Substitutions in a minibinder against the UPF0102 protein GMBLW1_42100

The target is the UPF0102 protein GMBLW1_42100 from Planctomycetota, or possibly one domain of it. Its site combines nonpolar side chains from strands, a helix and loops with several charged residues.

Target sequence: MAESSKRLTRYPWWRRWFGRRSERAAAAYLRGLGWAIVAWNEENAGGELDLVAVDDRTIVIVEVRSTEGDDTERTAASVDLSKQQRLTRAALAWLQAKRLLDAPIRFDVLILSWPTGQANPRITHHRHAFEAVGRYQQQA

Starting sequence of the 80-residue minibinder: GPATLDDAVDAALRAIRAAGYTVSVSVVRIAILALIAQLPGGRPNIRVVRRDDRTVTIRLSSDYDGNVDTVDVTVRIERR

Predicted complex (target, then binder):
Amino acid sequence: MAESSKRLTRYPWWRRWFGRRSERAAAAYLRGLGWAIVAWNEENAGGELDLVAVDDRTIVIVEVRSTEGDDTERTAASVDLSKQQRLTRAALAWLQAKRLLDAPIRFDVLILSWPTGQANPRITHHRHAFEAVGRYQQQA
Amino acid sequence: GPATLDDAVDAALRAIRAAGYTVSVSVVRIAILALIAQLPGGRPNIRVVRRDDRTVTIRLSSDYDGNVDTVDVTVRIERR
């Protein structure tokens, strides 16, 4: 079931743009680190990106994953090779559209676990979760 | 529109160069991208507000709903 993407009122401006509670919580966490969120739910010719942020001068592609209850955060953190390739292609397409192909890029995974009856998730942040994966047709 | 980032970057580069500095385009582009993400829509005003030997601080301001929000970015510059 798709979650409604509309957020209309008294939120900080960035919350109006996020539909799911996990994406909103991820955005709040990343802003708490001092990062700027520059894209969300991005769809392009290479695929989809959950969040794109800037940490100082590094473009950080953040894959957001949500789990419930006792699910193991380690299992949820793994990103298989096929997904790594799709994220890399989507990131390169995004960088090209922004004319930032020479910018430093990093891939992180953010895991949000929602304990029953709690308003706040437990967040695990895996920095540098994987390296960009490419076929030898393009050099970054 | 679609050229909003490019327009803001061009304005920032013009302001930095008018102040007598040379700066990496990609460094400015990343900084402006991050700043625009912090401002509600519209076209920001851009001006240089502070500089020293290693950095330039540019101010972006946006007017919406009768409010004026400002955000500053400091970028490292190269001496050439």

All structures, and the effects of all sequence changes, are computed rather than measured.

The starting binder meets the target mainly through its second helix. Binder I30 lies against target V54, R57, L100 and A103, and binder L33 against target V38 and W94. Binder V27, A34 and A37 touch target R57, V54 and V38, respectively. Binder R29 rests on target R99 and L100, bringing two positive charges close together, while binder D6 in the first helix forms a salt bridge with that same R99. Each variant is built on the best design so far, initially the starting sequence, and compared with it.

If Q38->N + S62->V is engineered into the binder, the target is predicted to find it an essentially unchanged partner. Binder Q38, in the second helix, only grazes target A36, and the shorter amide of asparagine does the same. Position 62, in the second strand, has no lasting contact as serine or valine. Neither substitution is kept.

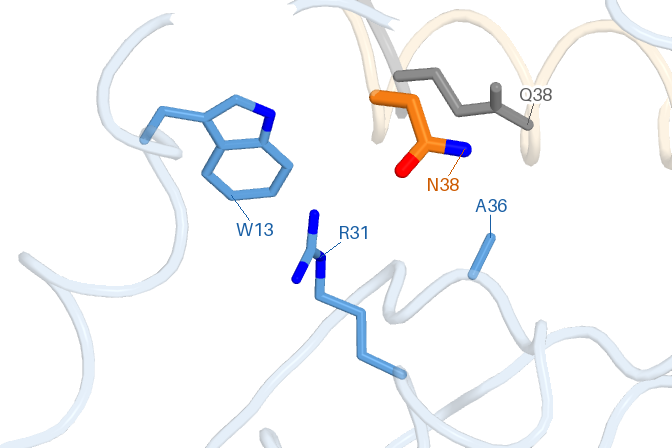
Binder Q38->N near target W13, R31 and A36, with the old side chain in gray, the new one in orange and target residues in blue. Throughout, dashed lines are the polar contacts of just the one model drawn; some don't hold up in repeat predictions, and the text doesn't count them.

The computed outcome of L33->I is a loss of binding. Leucine at this second-helix position touches target V38 and W94, whereas isoleucine touches V38 and L100, and the binder shifts. The two side chains match in size and are both nonpolar, so shape may matter, but the contacts do not establish which difference is costly. L33 stays.

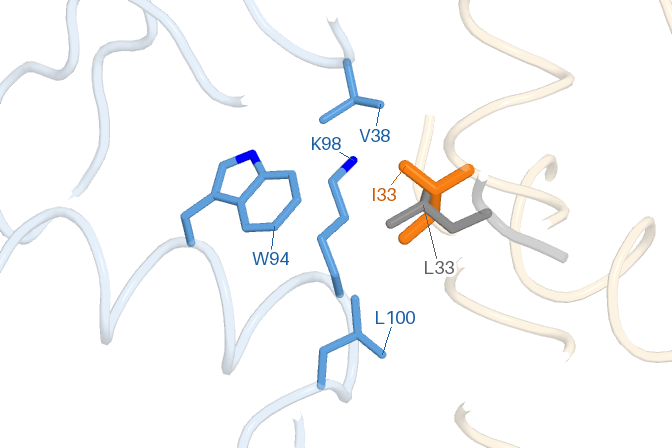
Binder L33->I with target V38, W94, K98 and L100.

The V27->D variant is predicted to bind the target better. Valine, in the second helix, simply leans on target R57, while aspartate keeps that contact and adds a salt bridge. A carboxylate is a natural partner for this loop arginine, although one comparison cannot show that the charge itself causes the gain. This variant becomes the best design so far.

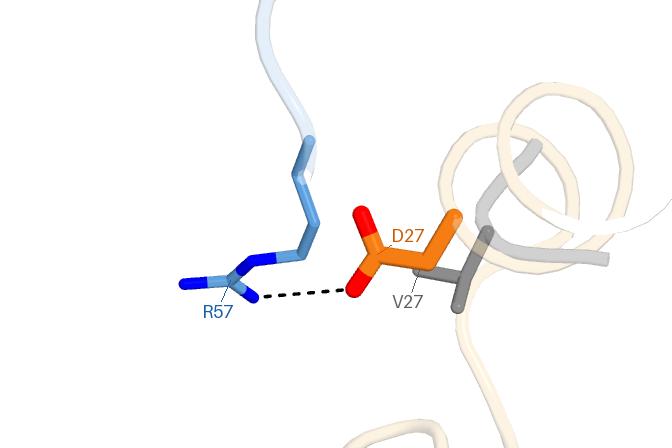
Binder V27->D beside target R57.

For the A15->E + I77->V variant, modelled affinity rises. Neither position 15 in the first helix nor position 77 in a loop has a persistent target contact, before or after. The binder settles differently, which suggests an indirect effect, but the contacts do not explain the gain and neither substitution can be credited alone. Both are carried forward with D27.

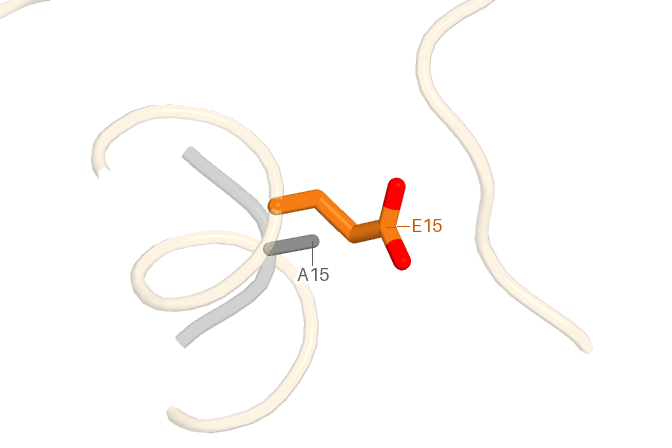
Binder A15->E, with no target residue close enough to be drawn.

With D27->A + A34->M, the binder is expected to hold the target more loosely. Alanine at 27 gives up the salt bridge to target R57. Methionine at 34, two turns along the helix, keeps the contact with target V54 and extends to A36. The binder moves, and its I30 loses touch with target A103. A long side chain may fit poorly where alanine allowed a close approach, but the two effects cannot be separated. The pair is dropped.

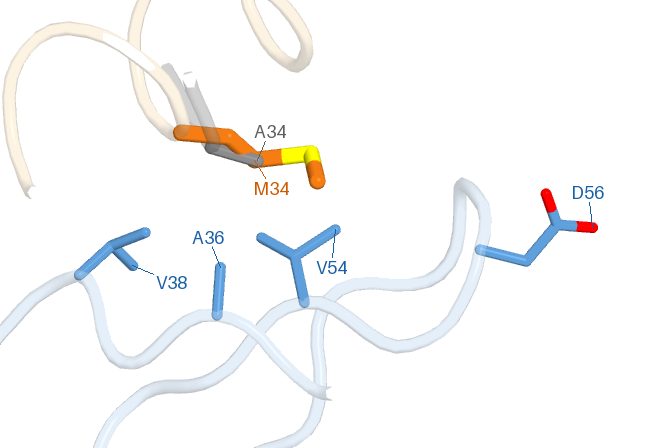
Binder A34->M with target A36, V38, V54 and D56.

According to the prediction, I30->L probably lowers affinity. Both side chains reach from the second helix to target V54, R57 and L100, but leucine meets I59 in place of A103, and the binder's placement changes. Because the residue remains nonpolar and equal in size, the likely inference is that this patch prefers the shape of isoleucine. I30 is retained.

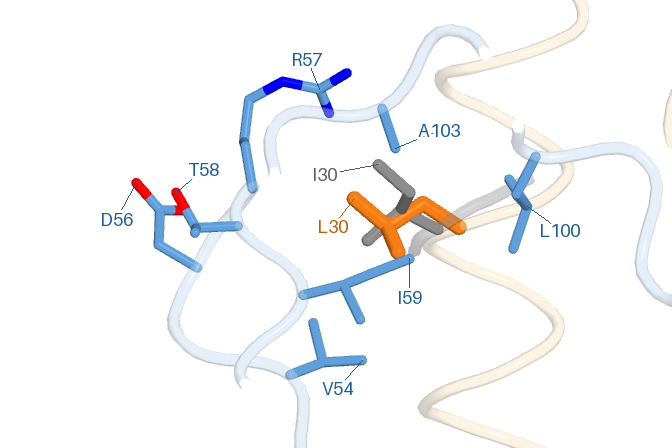
Binder I30->L among target V54, R57, I59, L100 and A103.

Introducing D27->E is predicted to leave the binder an equally good partner. Glutamate preserves the salt bridge to target R57 and, being one methylene longer, also lies against the arginine as the binder adjusts. The position appears to accept either length of acid, and D27 stays.

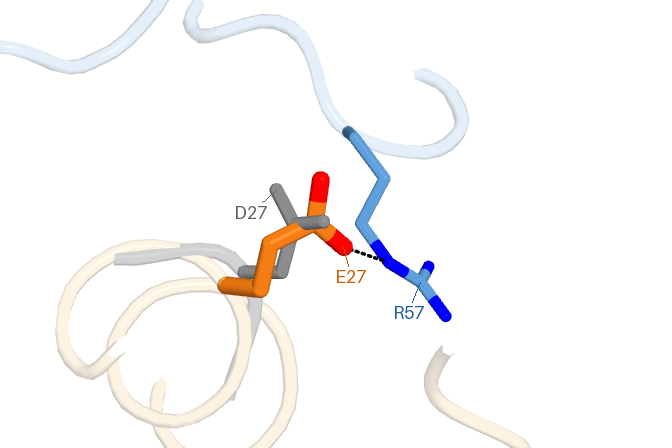
Binder D27->E beside target R57.

The predicted outcome of R29->Q + L33->V is a large loss of binding. In the best design so far, binder R29 donates a hydrogen bond to the backbone of target K98 and lies along R99 and L100, while binder L33 covers target V38 and W94. Both replacements shorten side chains on the contact helix. The variant cannot be placed reliably on the target, so its contacts are unknown, and this result alone does not apportion the loss. Neither substitution is kept.

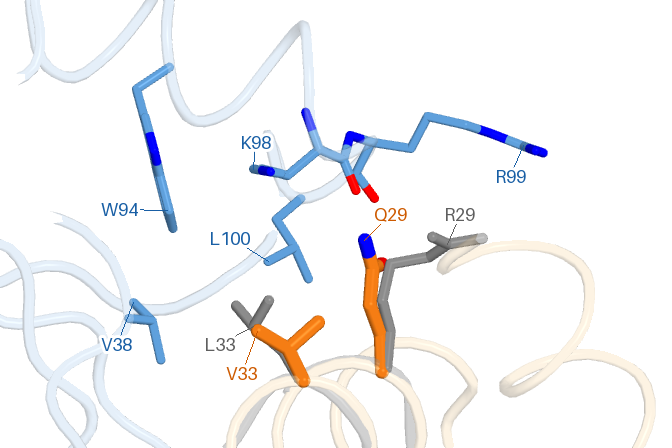
Binder R29->Q + L33->V, laid onto the earlier design's pose, with target V38, W94, K98, R99 and L100.

The D27->Q variant is modelled to bind about as well as the best design so far. Neutral glutamine rests against target R57 without a salt bridge. The binder repositions, and its T74 gains a backbone hydrogen bond to R57. That bond may compensate, or the charge at 27 may simply matter little in this background. D27 remains.

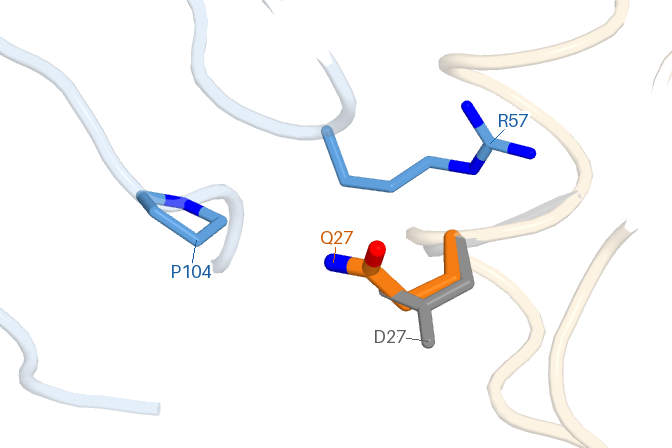
Binder D27->Q with target R57 and P104, the old binder laid onto the new pose.

For the R29->L variant, computed affinity falls sharply, and no dependable arrangement of the complex emerges. Leucine removes the positive charge near target R99, which might seem helpful, but its side chain cannot donate a hydrogen bond to the backbone of target K98 and lacks arginine's reach. Those features apparently outweigh any repulsion. As a single substitution, this variant isolates the importance of R29, which is retained.

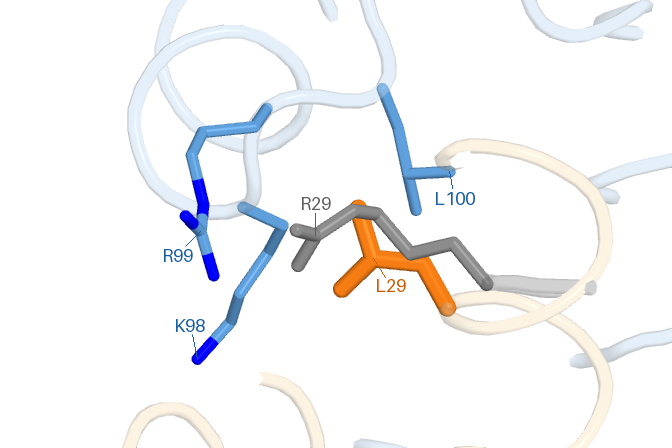
Binder R29->L with target K98, R99 and L100.

With D27->L + V71->L, the binder is expected to hold the target much as before. Leucine at 27 trades the salt bridge for simple contact with target R57, whose aliphatic stem can accommodate a nonpolar neighbour. Position 71, in the third strand, has no regular contact in either form. The binder shifts, bringing its Q38 against target A36. The result again suggests a tolerant position 27, and the pair is not adopted.

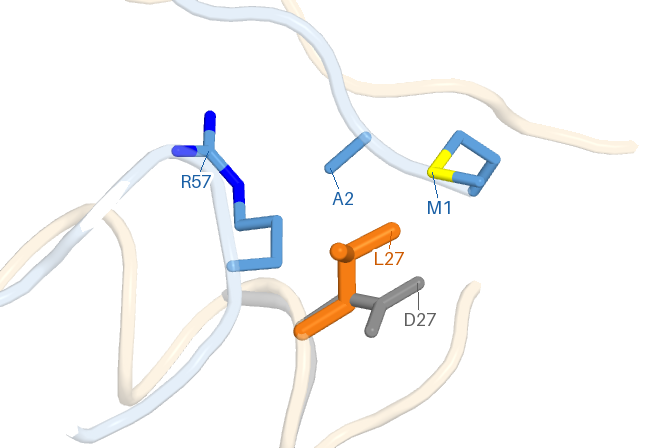
Binder D27->L with target M1, A2 and R57, the old binder laid onto the new pose.

By the computed comparison, L35->G probably boosts affinity. Position 35 belongs to the second helix but does not consistently touch the target as either residue. The binder reseats, and its Q38 comes to rest on target A36. Glycine usually destabilizes a helix, so the gain is not an obvious one. Removing the bulky side chain may let the helix sit more favorably, although the contacts offer only that hint. G35 joins E15, D27 and V77 in the best design so far.

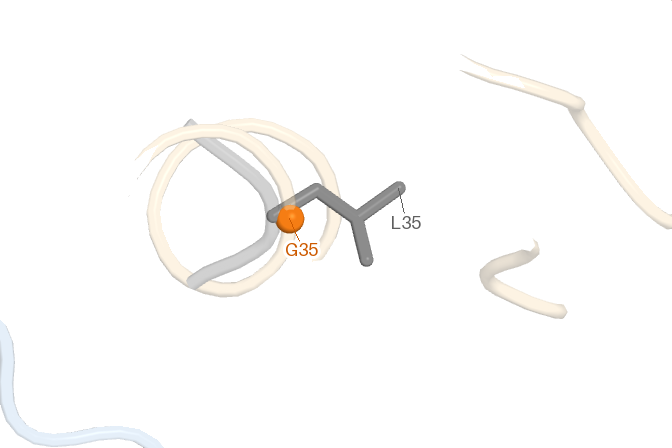
Binder L35->G, the old binder laid onto the new pose, with no target residue close enough to be drawn.

If L33->V is built into this design, the target is predicted to find it a comparable partner. The smaller valine still meets target V38 but no longer reaches W94. Elsewhere, binder L5 gains contact with target K98, and binder Q38 leaves target A36. The W94 contact thus seems dispensable here. This points toward R29->Q as the cause of the earlier paired loss, though that design lacked G35. L33 stays.

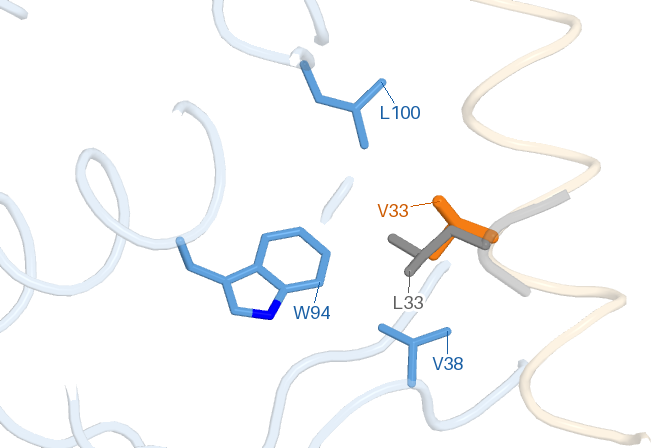
Binder L33->V with target V38, W94 and L100.

The modelled outcome of D27->N is no real change in binding. Asparagine has nearly the shape of aspartate without its charge, and it touches target R57 with no salt bridge. This close comparison suggests that the ion pair is not required in the present design. D27 is kept.

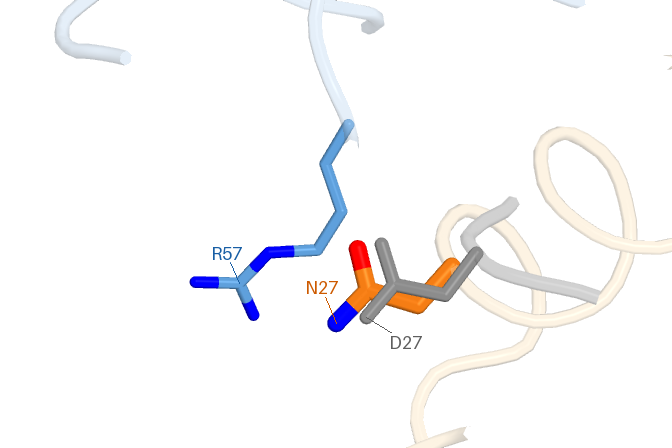
Binder D27->N beside target R57.

The R29->V + L39->V variant is predicted to bind the target worse. Valine at 29 retains only the contact with target L100, losing the K98 hydrogen bond and the contact with R99, while loop position 39 has no stable contact either way. In the shifted complex, binder V9 touches target R99, binder D10 forms a salt bridge with it, and binder S26 meets target L100. However, binder I30, A34 and A37 lose target A103, V54 and V38, respectively. The loss fits the other replacements of R29, although L39->V may contribute. Both are discarded.

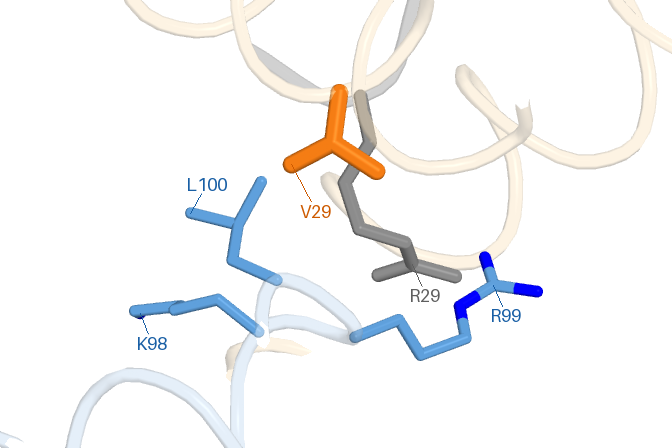
Binder R29->V with target K98, R99 and L100.

For the D6->G + V68->E variant, predicted affinity stays level. Glycine removes the first helix's salt bridge to target R99, and position 68 in the third strand has no lasting contact before or after. As the binder moves, its R29 loses the hydrogen bond to target K98 and its Q38 leaves target A36. Meanwhile, binder P40 and Y64 meet target Y11, and binder D69 meets target R7. These contacts may offset the losses, and the value of R29 may extend beyond its hydrogen bond. The pair is not carried forward.

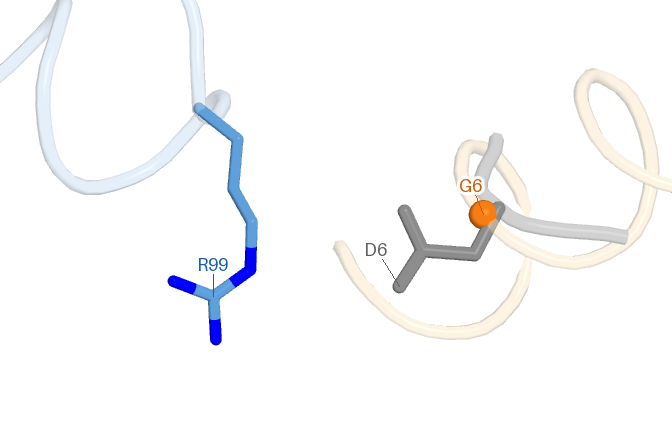
Binder D6->G beside target R99.

With P40->D, the binder is expected to bind much like the best design so far. The loop proline only brushes target R10. Aspartate could in principle pair with that arginine, but it makes no sustained contact in the repositioned complex. A nearby opposite charge does not guarantee a salt bridge, and P40 stays.

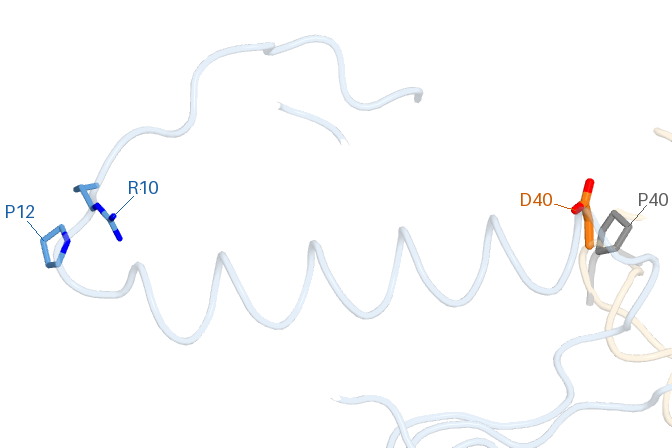
Binder P40->D with target R10 and P12.

According to the prediction, I30->E probably lowers affinity greatly. Binder I30 nestles among target V54, R57, I59, L100 and A103, whereas the glutamate variant has no trustworthy placement. Burying a carboxylate in this mostly nonpolar patch would strip it of water, a cost that the neighbouring R57 apparently cannot repay. I30 is retained.

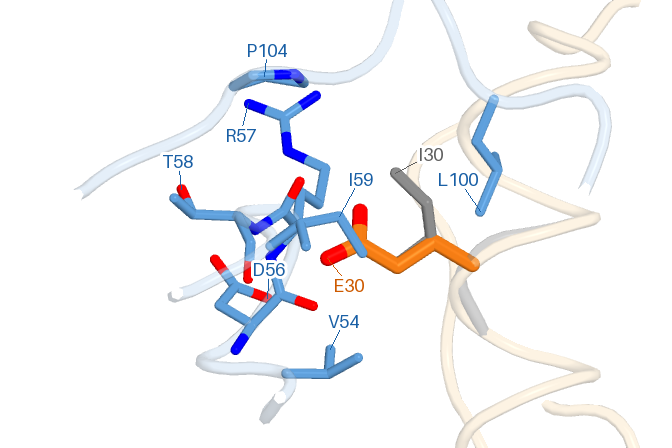
Binder I30->E, laid onto the earlier design's pose, with target V54, D56, R57, I59 and L100.

Introducing Y64->F is predicted to give the target an essentially unchanged partner. This second-strand residue makes only glancing contact with target R10 as either aromatic side chain, so the tyrosine hydroxyl seems to add little. Y64 stays.

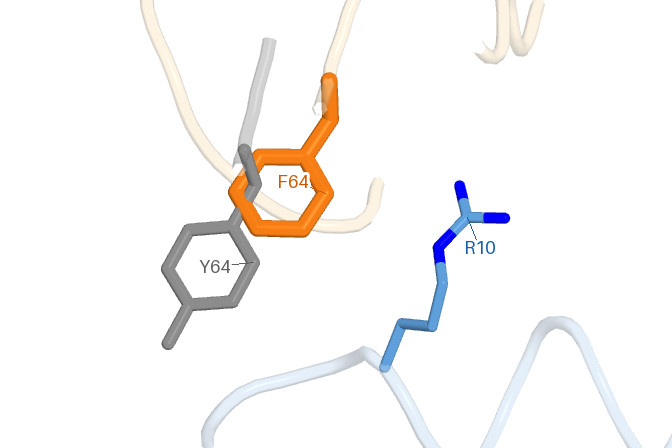
Binder Y64->F beside target R10.

The best design overall carries A15->E + V27->D + L35->G + I77->V and is predicted to bind far better than the starting sequence. Its interface is modelled with confidence and remains centred on the second helix. Around that helix, binder D6 and D69 form salt bridges with target R99 and R10, respectively, while binder R76 sits near the like charge of target R57.

Its sequence: GPATLDDAVDAALREIRAAGYTVSVSDVRIAILAGIAQLPGGRPNIRVVRRDDRTVTIRLSSDYDGNVDTVDVTVRVERR

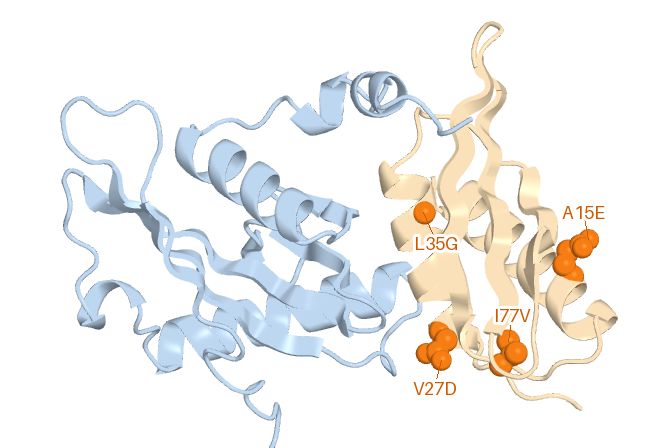
The whole final complex, with the target in pale blue, the binder in pale orange and the side chains that differ from the start as orange spheres.

Against this target, the predictions favor a helix anchored by binder I30 and R29. Position 30 calls for a nonpolar side chain shaped to the patch around target V54, I59, L100 and A103, with isoleucine preferred even over leucine. Position 29 calls for arginine, which lies along target R99 and L100 and reaches the K98 backbone despite the nearby positive charge. Binder position 33 suits leucine against target V38 and W94, with valine tolerated in the G35 background. The alanines at binder positions 34 and 37 sit close to target V54 and V38, although the case for keeping them small rests only on that fit and one paired variant at 34.

The edges are more permissive. Aspartate at binder position 27 is favored over the starting valine beside target R57, yet glutamate, glutamine, asparagine and, in a pair, leucine fare about as well in later designs. The predictions also favor G35 and the E15 and V77 pair, none of which steadily contacts the target. They argue against isoleucine at 33 and, most strongly, against placing an acid at 30 or giving up the arginine at 29.